User: The target is a FAS1 domain-containing protein.

Target sequence: MKVFLTKFISIAVLSLTYMSTSALASHHNSQRLDIFETVVADPSLTTLVTAIRAARLEGTLKGKGPFTLFAPSNAAFVELSEGTLGDLLNVENKQKLAAILTYHVVAGKMTAADVVKLNKAKTVQGDDIVIDSSDGVKINNATVIKTNIMTSNGVIHIIDRVILPEI

Starting minibinder: QSLREQLEKDYEYRMKKAKEVGDPKAVRSLERMFKRILNVDDEEDREELMAILFFVFAIVELKFEKRKQQQ

Here is the predicted structure of the unmutated complex.
Amino acid sequence: MKVFLTKFISIAVLSLTYMSTSALASHHNSQRLDIFETVVADPSLTTLVTAIRAARLEGTLKGKGPFTLFAPSNAAFVELSEGTLGDLLNVENKQKLAAILTYHVVAGKMTAADVVKLNKAKTVQGDDIVIDSSDGVKINNATVIKTNIMTSNGVIHIIDRVILPEI
Amino acid sequence: QSLREQLEKDYEYRMKKAKEVGDPKAVRSLERMFKRILNVDDEEDREELMAILFFVFAIVELKFEKRKQQQ
């Protein structure tokens, strides 16, 4: 019965899941997993999957790309302040989760070697992230802890904090 | 068994676990949000807000599980 909640919220996803098993298998036989599929397959990123689904951003991450995703680990989400969580639970802030998540996405394929050449990058959300490579790699206040997870439509880097847009 | 009844059962289960964490401010915020969601007329908005609520519950569950491992 807990499946009904998932099924109703994802009625289109449930139908696509049955058909997608056949279509995705055909699609996947020719190439690597896309960003969203790769995130779903990683047990350290299960909280991020829940956030992407809540914000209805699966389709965005399955797009053509290429994209670079700075993926917060489950441990990173545990460190979110109560103030930030409270803001997400305010009905007047309906789009805030999507804004936070798209702040983790940069258009283009940026390997770790590409990232360290930059001081900033514009995100899909619209604001810049600040890149500091002087002592490891930091994206704003987050440290990159795993790099260069290559996917069919981009690259994933895992970070140890959720990064928040300033506005 | 309606979707609303399933949402209420899932909420009650998750709220029970959240109260075990012992953060009264977080618990009050979750309760307030659920009550607001029950009064939202637009079905699409209501579903979106419930998904956000369950995302926050998942974070609360991770915090609780981490504390149990440390004991």

Advisor: All structures and binding effects here are computed estimates that only experiments could confirm.

User: Binder V56, on helix 3, packs against target L89. Should V56→F be avoided?

Advisor: Yes, predicted binding drops sharply from the starting design, our reference. No reliable bound arrangement emerges, perhaps because the ring is too bulky here.

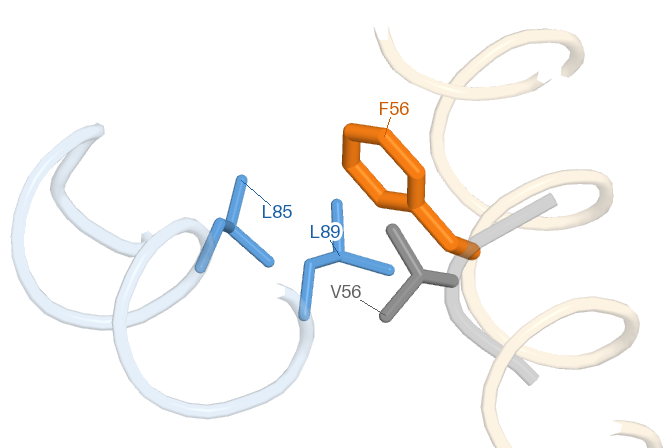
V56→F near target L85 and L89, with the old side chain gray, the new one orange and target residues blue. Only one of the repeated predictions is pictured each time, with dashes for its possible hydrogen bonds; the discussion ignores those that don't recur across predictions.

User: On helix 3, A51 touches target A54, L53 and V56 touch target L89, and K63 packs on target V78 and hydrogen-bonds to its backbone. Is A51→I, L53→K, V56→I and K63→M worth synthesizing for tighter binding?

Advisor: No, it is predicted to bind far worse, with no dependable placement. Putting charge beside a leucine and removing a hydrogen-bond donor could both hurt, but no substitution can be singled out.

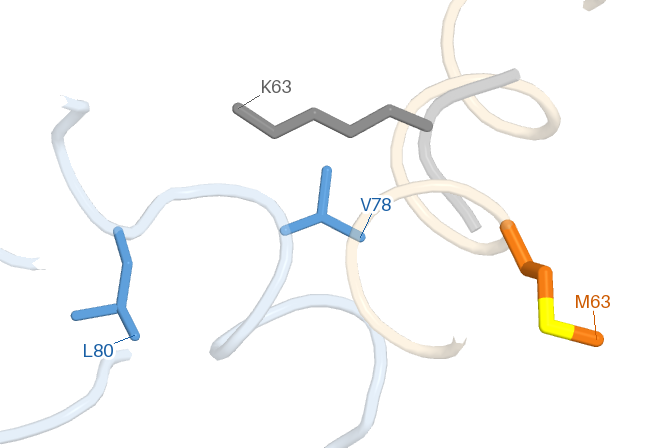
K63→M near target V78 and L80, with the variant laid onto the earlier pose.

User: Does L62→S tend to improve or spoil binding? This helix 3 leucine rests on target N74 and V78.

Advisor: Neither, in the predictions. Serine only grazes V78, so the leucine's packing seems dispensable.

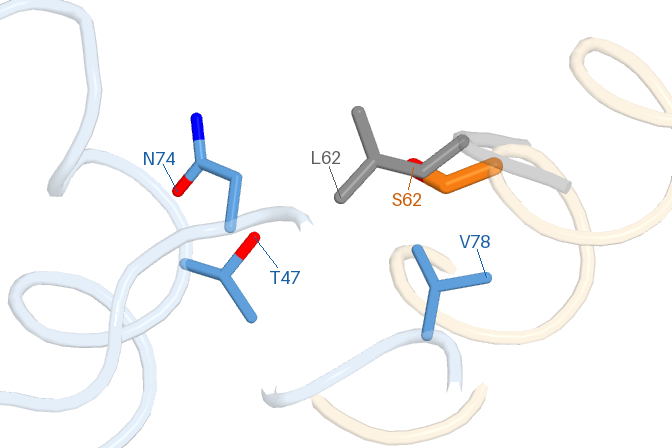
L62→S near target T47, N74 and V78.

User: E47, on helix 3, forms a salt bridge with target R56. Does E47→V make the binder stickier?

Advisor: No, it is modelled as about equally sticky. Valine makes no lasting contact, and binder E44 also loses its bridge to R56, while binder D23 no longer sits close to target E82. The bridges may matter little, or reduced repulsion may offset their loss.

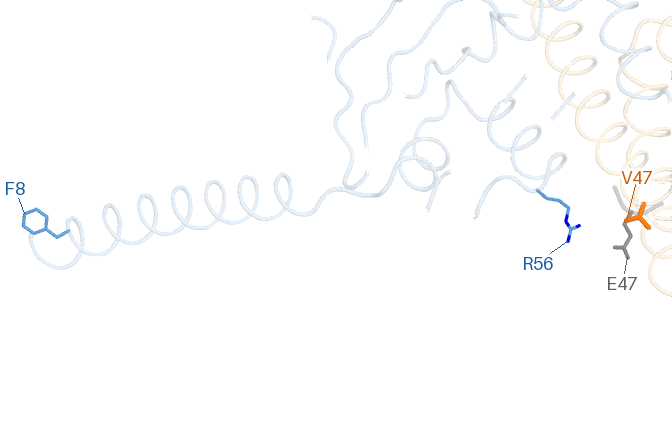
E47→V near target F8 and R56.

User: F55, on helix 3, nestles among target T47, T50, A51, F77 and L97. Is F55→Y worse at binding than the reference?

Advisor: Yes, far worse by prediction, with no convincing complex. Tyrosine adds only a hydroxyl, which suggests a snug, largely nonpolar pocket that cannot accommodate it.

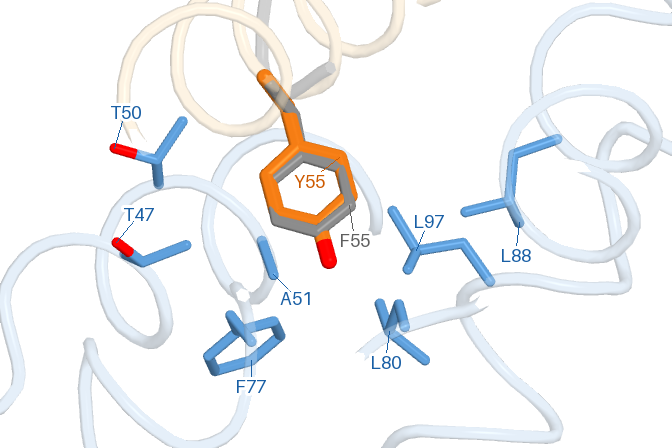
F55→Y near target T47, T50, A51, F77 and L97.

User: Should L53→I be avoided, given that the leucine packs against target L89?

Advisor: Yes, computed binding drops. Isoleucine still touches L89, so the contacts don't explain it; its branching near the backbone may suit the helix less well.

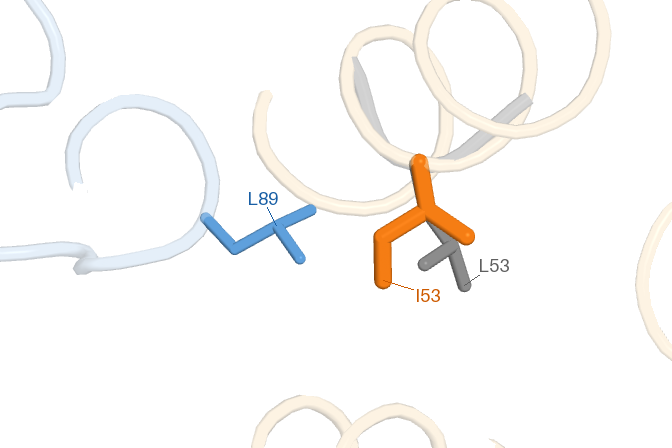
L53→I near target L89.

User: L49, on helix 3, touches target V91. Is L49→F worth making for tighter binding?

Advisor: Probably not; predicted binding looks unchanged. The ring reaches target L89, N90, V91 and K94, and binder V40 now meets V91, but more contact brings no evident gain.

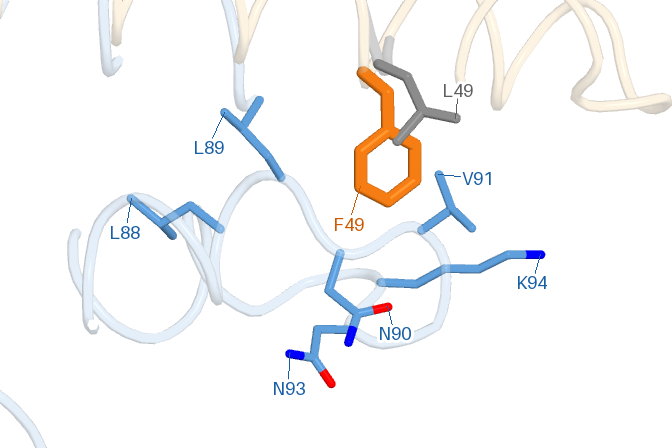
L49→F near target L89, N90, V91 and K94.

User: D23, in a binder loop, lies close to target E82. Does D23→N improve or spoil binding?

Advisor: It is predicted to improve it, and this design becomes the reference. Asparagine only brushes E82, and binder M33 gains contact with target V91. The likely benefit is removing repulsion between two negative charges while keeping a similar shape.

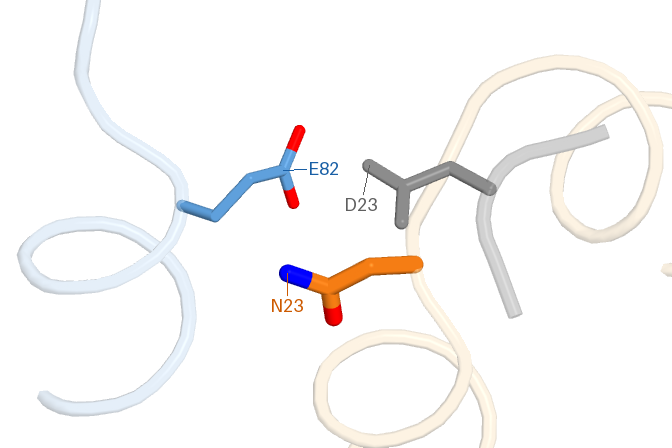
D23→N near target E82.

User: E44, on helix 3, forms a salt bridge with target R56. Does E44→D make the binder stickier?

Advisor: No, predicted binding is about the same. A backbone hydrogen bond to R56 replaces the bridge, apparently an even trade.

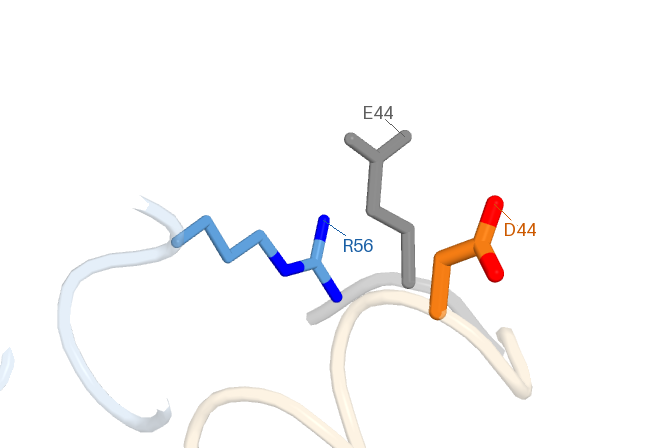
E44→D near target R56.

User: Next come Q1→M, A51→G, A58→E and Q69→A. Of these binder residues, only A51 has a steady contact, with target A54. Is this design worse than the reference?

Advisor: No, it is predicted to be better, and all four substitutions carry forward. E58, on helix 3, packs against target T47 and T50 and hydrogen-bonds to both. G51 hardly touches A54, and M1 and A69 make no steady contact. A carboxylate pairing with threonine hydroxyls is a plausible reason, though it isn't tested alone.

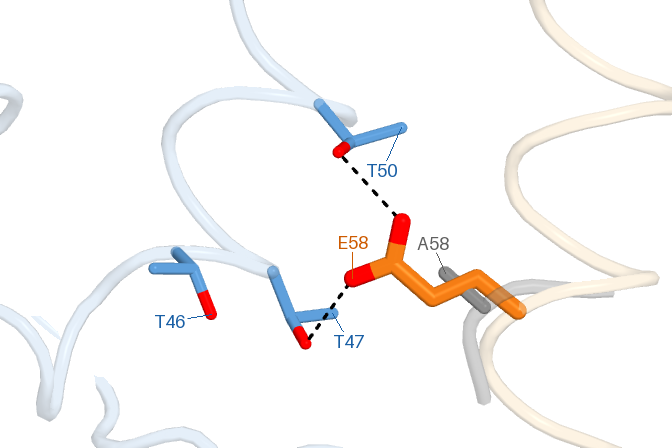
A58→E near target T46, T47 and T50.

User: Now E44 grazes target R56, L49 touches target V91 and K94, and L62 touches target T47 and V78. K66, also on helix 3, packs on V78 and bridges to target E79. Should the combination E44→M, L49→I, L62→F and K66→R be avoided?

Advisor: Yes, predicted binding falls steeply. M44 has no steady contact, I49 keeps only V91, F62 only V78, and R66 only the salt bridge. The binder shifts: its I59 gains T47, but its L30, M33 and R36 lose contacts with target L89 or V91. That loosening may explain the drop, whichever substitution causes it.

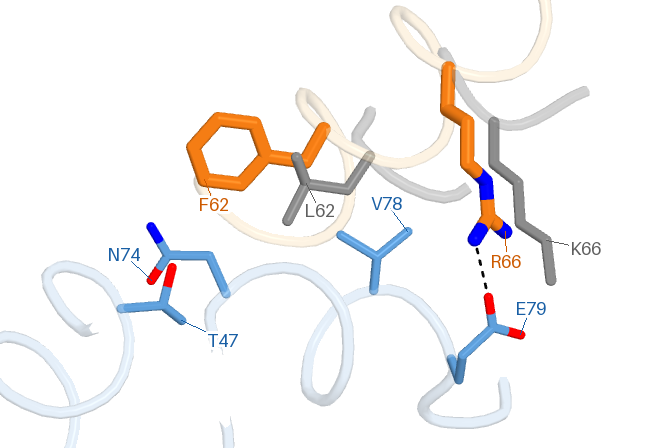
L62→F and K66→R near target T47, N74, V78 and E79.

User: With E44 only grazing target R56 in this reference, is E44→D worth synthesizing now?

Advisor: Probably not; computed binding again looks unchanged. Aspartate makes both a backbone hydrogen bond and a salt bridge with R56, suggesting that this pairing adds little.

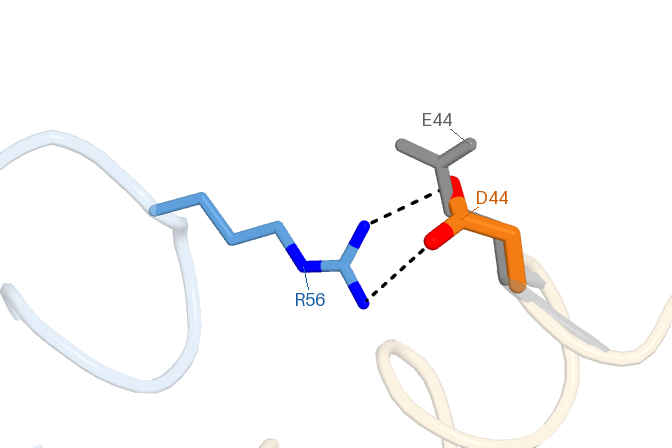
E44→D near target R56, with the old binder laid onto the new pose.

User: R36, on helix 2, touches target V91. On helix 3, D45 and E47 bridge to target K94 and R56 respectively, and L62 touches target T47 and V78. Do R36→Y, D45→A, E47→Y and L62→F together improve or spoil binding?

Advisor: They are predicted to spoil it. Y36 keeps V91, but both bridges vanish and F62 keeps only V78. Binder L49 and I52 also lose K94, and binder E58 stops packing on T47. These losses may add up, though the blame can't be divided.

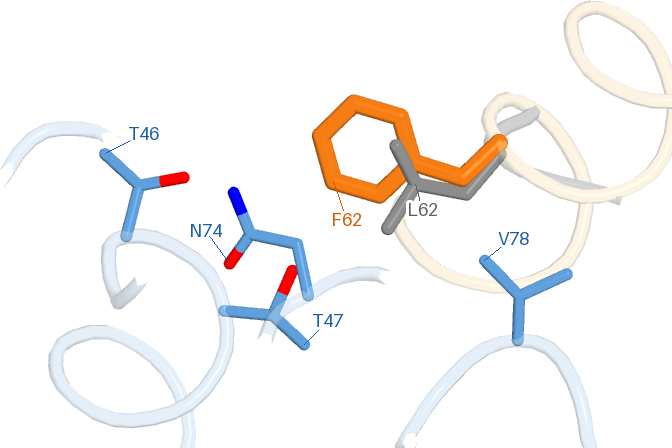
L62→F near target T46, T47, N74 and V78.

User: E48, on helix 3, lies against target R56. Does E48→Y make the binder stickier?

Advisor: No, less sticky in the model. Tyrosine packs on target K94 and hydrogen-bonds to its backbone, while binder E58 loses its packing on target T47. The ring may nudge the helix, and it removes a negative charge near two basic residues.

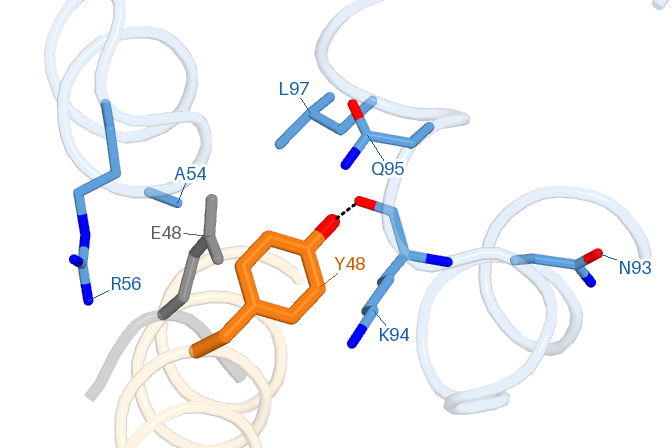
E48→Y near target R56 and K94.

User: V21, on helix 1, has no steady contact. On helix 2, L30 touches target L89, and M33 touches L89 and V91. L62 rests on target T47 and V78. Is V21→Q, L30→I, M33→F and L62→M worse than the reference?

Advisor: No, their predicted binding is comparable. Q21 stays uninvolved, I30 only skims L89, F33 adds target N90, and M62 keeps both contacts. Small gains and losses may cancel.

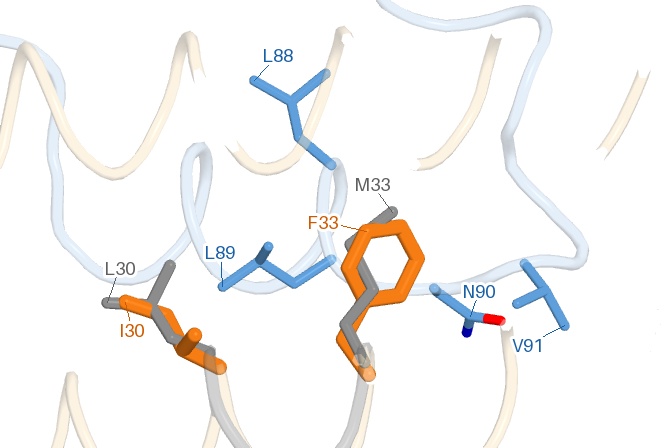
M33→F and L30→I near target L88, L89, N90 and V91.

User: M33 touches target L89 and V91, R36 touches V91, and G51 grazes target A54. K63 packs on target V78 and hydrogen-bonds to the backbones of V78 and L80. Should M33→Y, R36→W, G51→M and K63→I together be avoided?

Advisor: Yes, expected binding drops greatly. Y33 keeps only L89, W36 keeps V91, M51 presses on target R53 and A54, and I63 touches V78 without the hydrogen bonds. Binder L49, V56 and K66 also lose packing. Crowding and lost hydrogen bonds are both plausible causes.

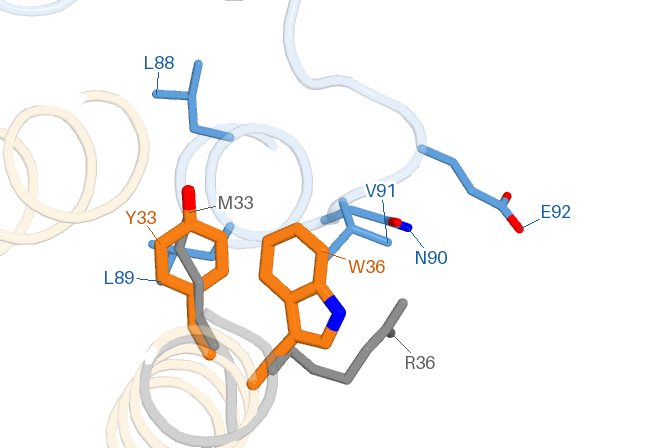
M33→Y and R36→W near target L89, N90 and V91.

User: E8 and Y13, on helix 1, have no steady contacts, while M33 touches target L89 and V91 and R36 touches V91. Is E8→Q, Y13→E, M33→F and R36→D worth synthesizing?

Advisor: Yes, likely: predicted binding improves, making this the reference. F33 covers target L89, N90 and V91, D36 only brushes V91, and binder D45 gains packing on target K94. Q8 and E13 have no steady contacts. The ring or the added negative charge may help, but neither is isolated, and M33→F also appeared in a neutral design.

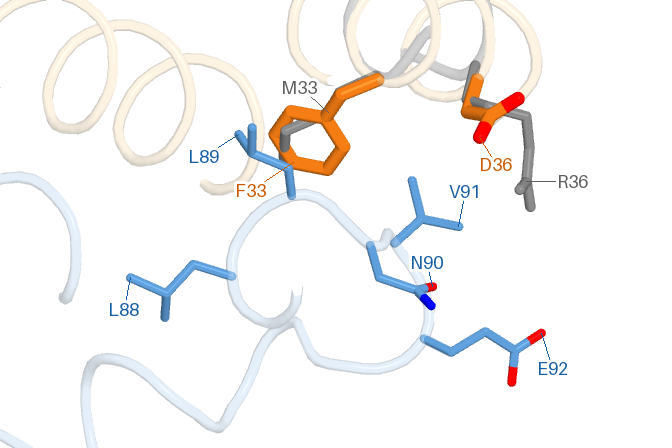
M33→F and R36→D near target L89, N90, V91 and E92.

User: Which design is best overall, and what does this target want?

Advisor: That last design, which has a confidently modelled interface and is predicted to bind far better than the start.

Final sequence: MSLREQLQKDYEERMKKAKEVGNPKAVRSLERFFKDILNVDDEEDREELMGILFFVFEIVELKFEKRKAQQ

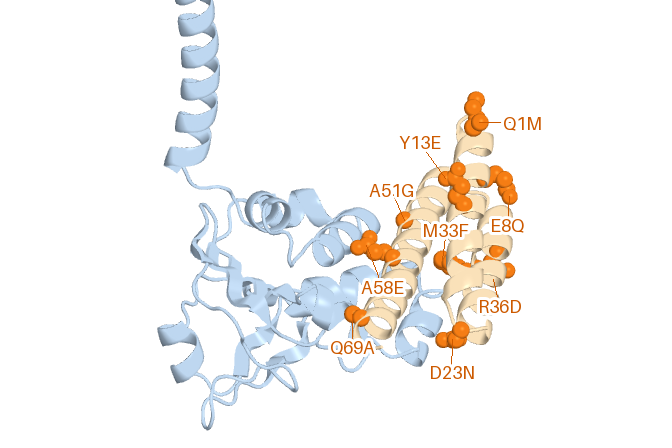
The final complex, with the target pale blue, the binder pale orange and side chains that differ from the start as orange spheres.

The predictions favor a hydrophobic core on helix 3: F55 in the pocket lined by target F77 and L97, compact V56 against target L85 and L89, and leucine at 53. From helix 2, L30 and F33 cover the target's L89 to V91 loop.

Around that core, they favor neutral N23, which now hydrogen-bonds to target E82. The best design also has E58 pairing with target T47 and T50, K63 donating hydrogen bonds to the target backbone, and a tiny residue at 51, though none is tested alone. Its acids near target R56 and K94 fit chemically, but the bridges to R56 seem to add little.

The predictions argue against tyrosine at 55 or 48, phenylalanine at 56, isoleucine at 53 and an acid at 23. Phenylalanine at 62 and nonpolar replacements for K63 are also suspect, although they appear only in combinations.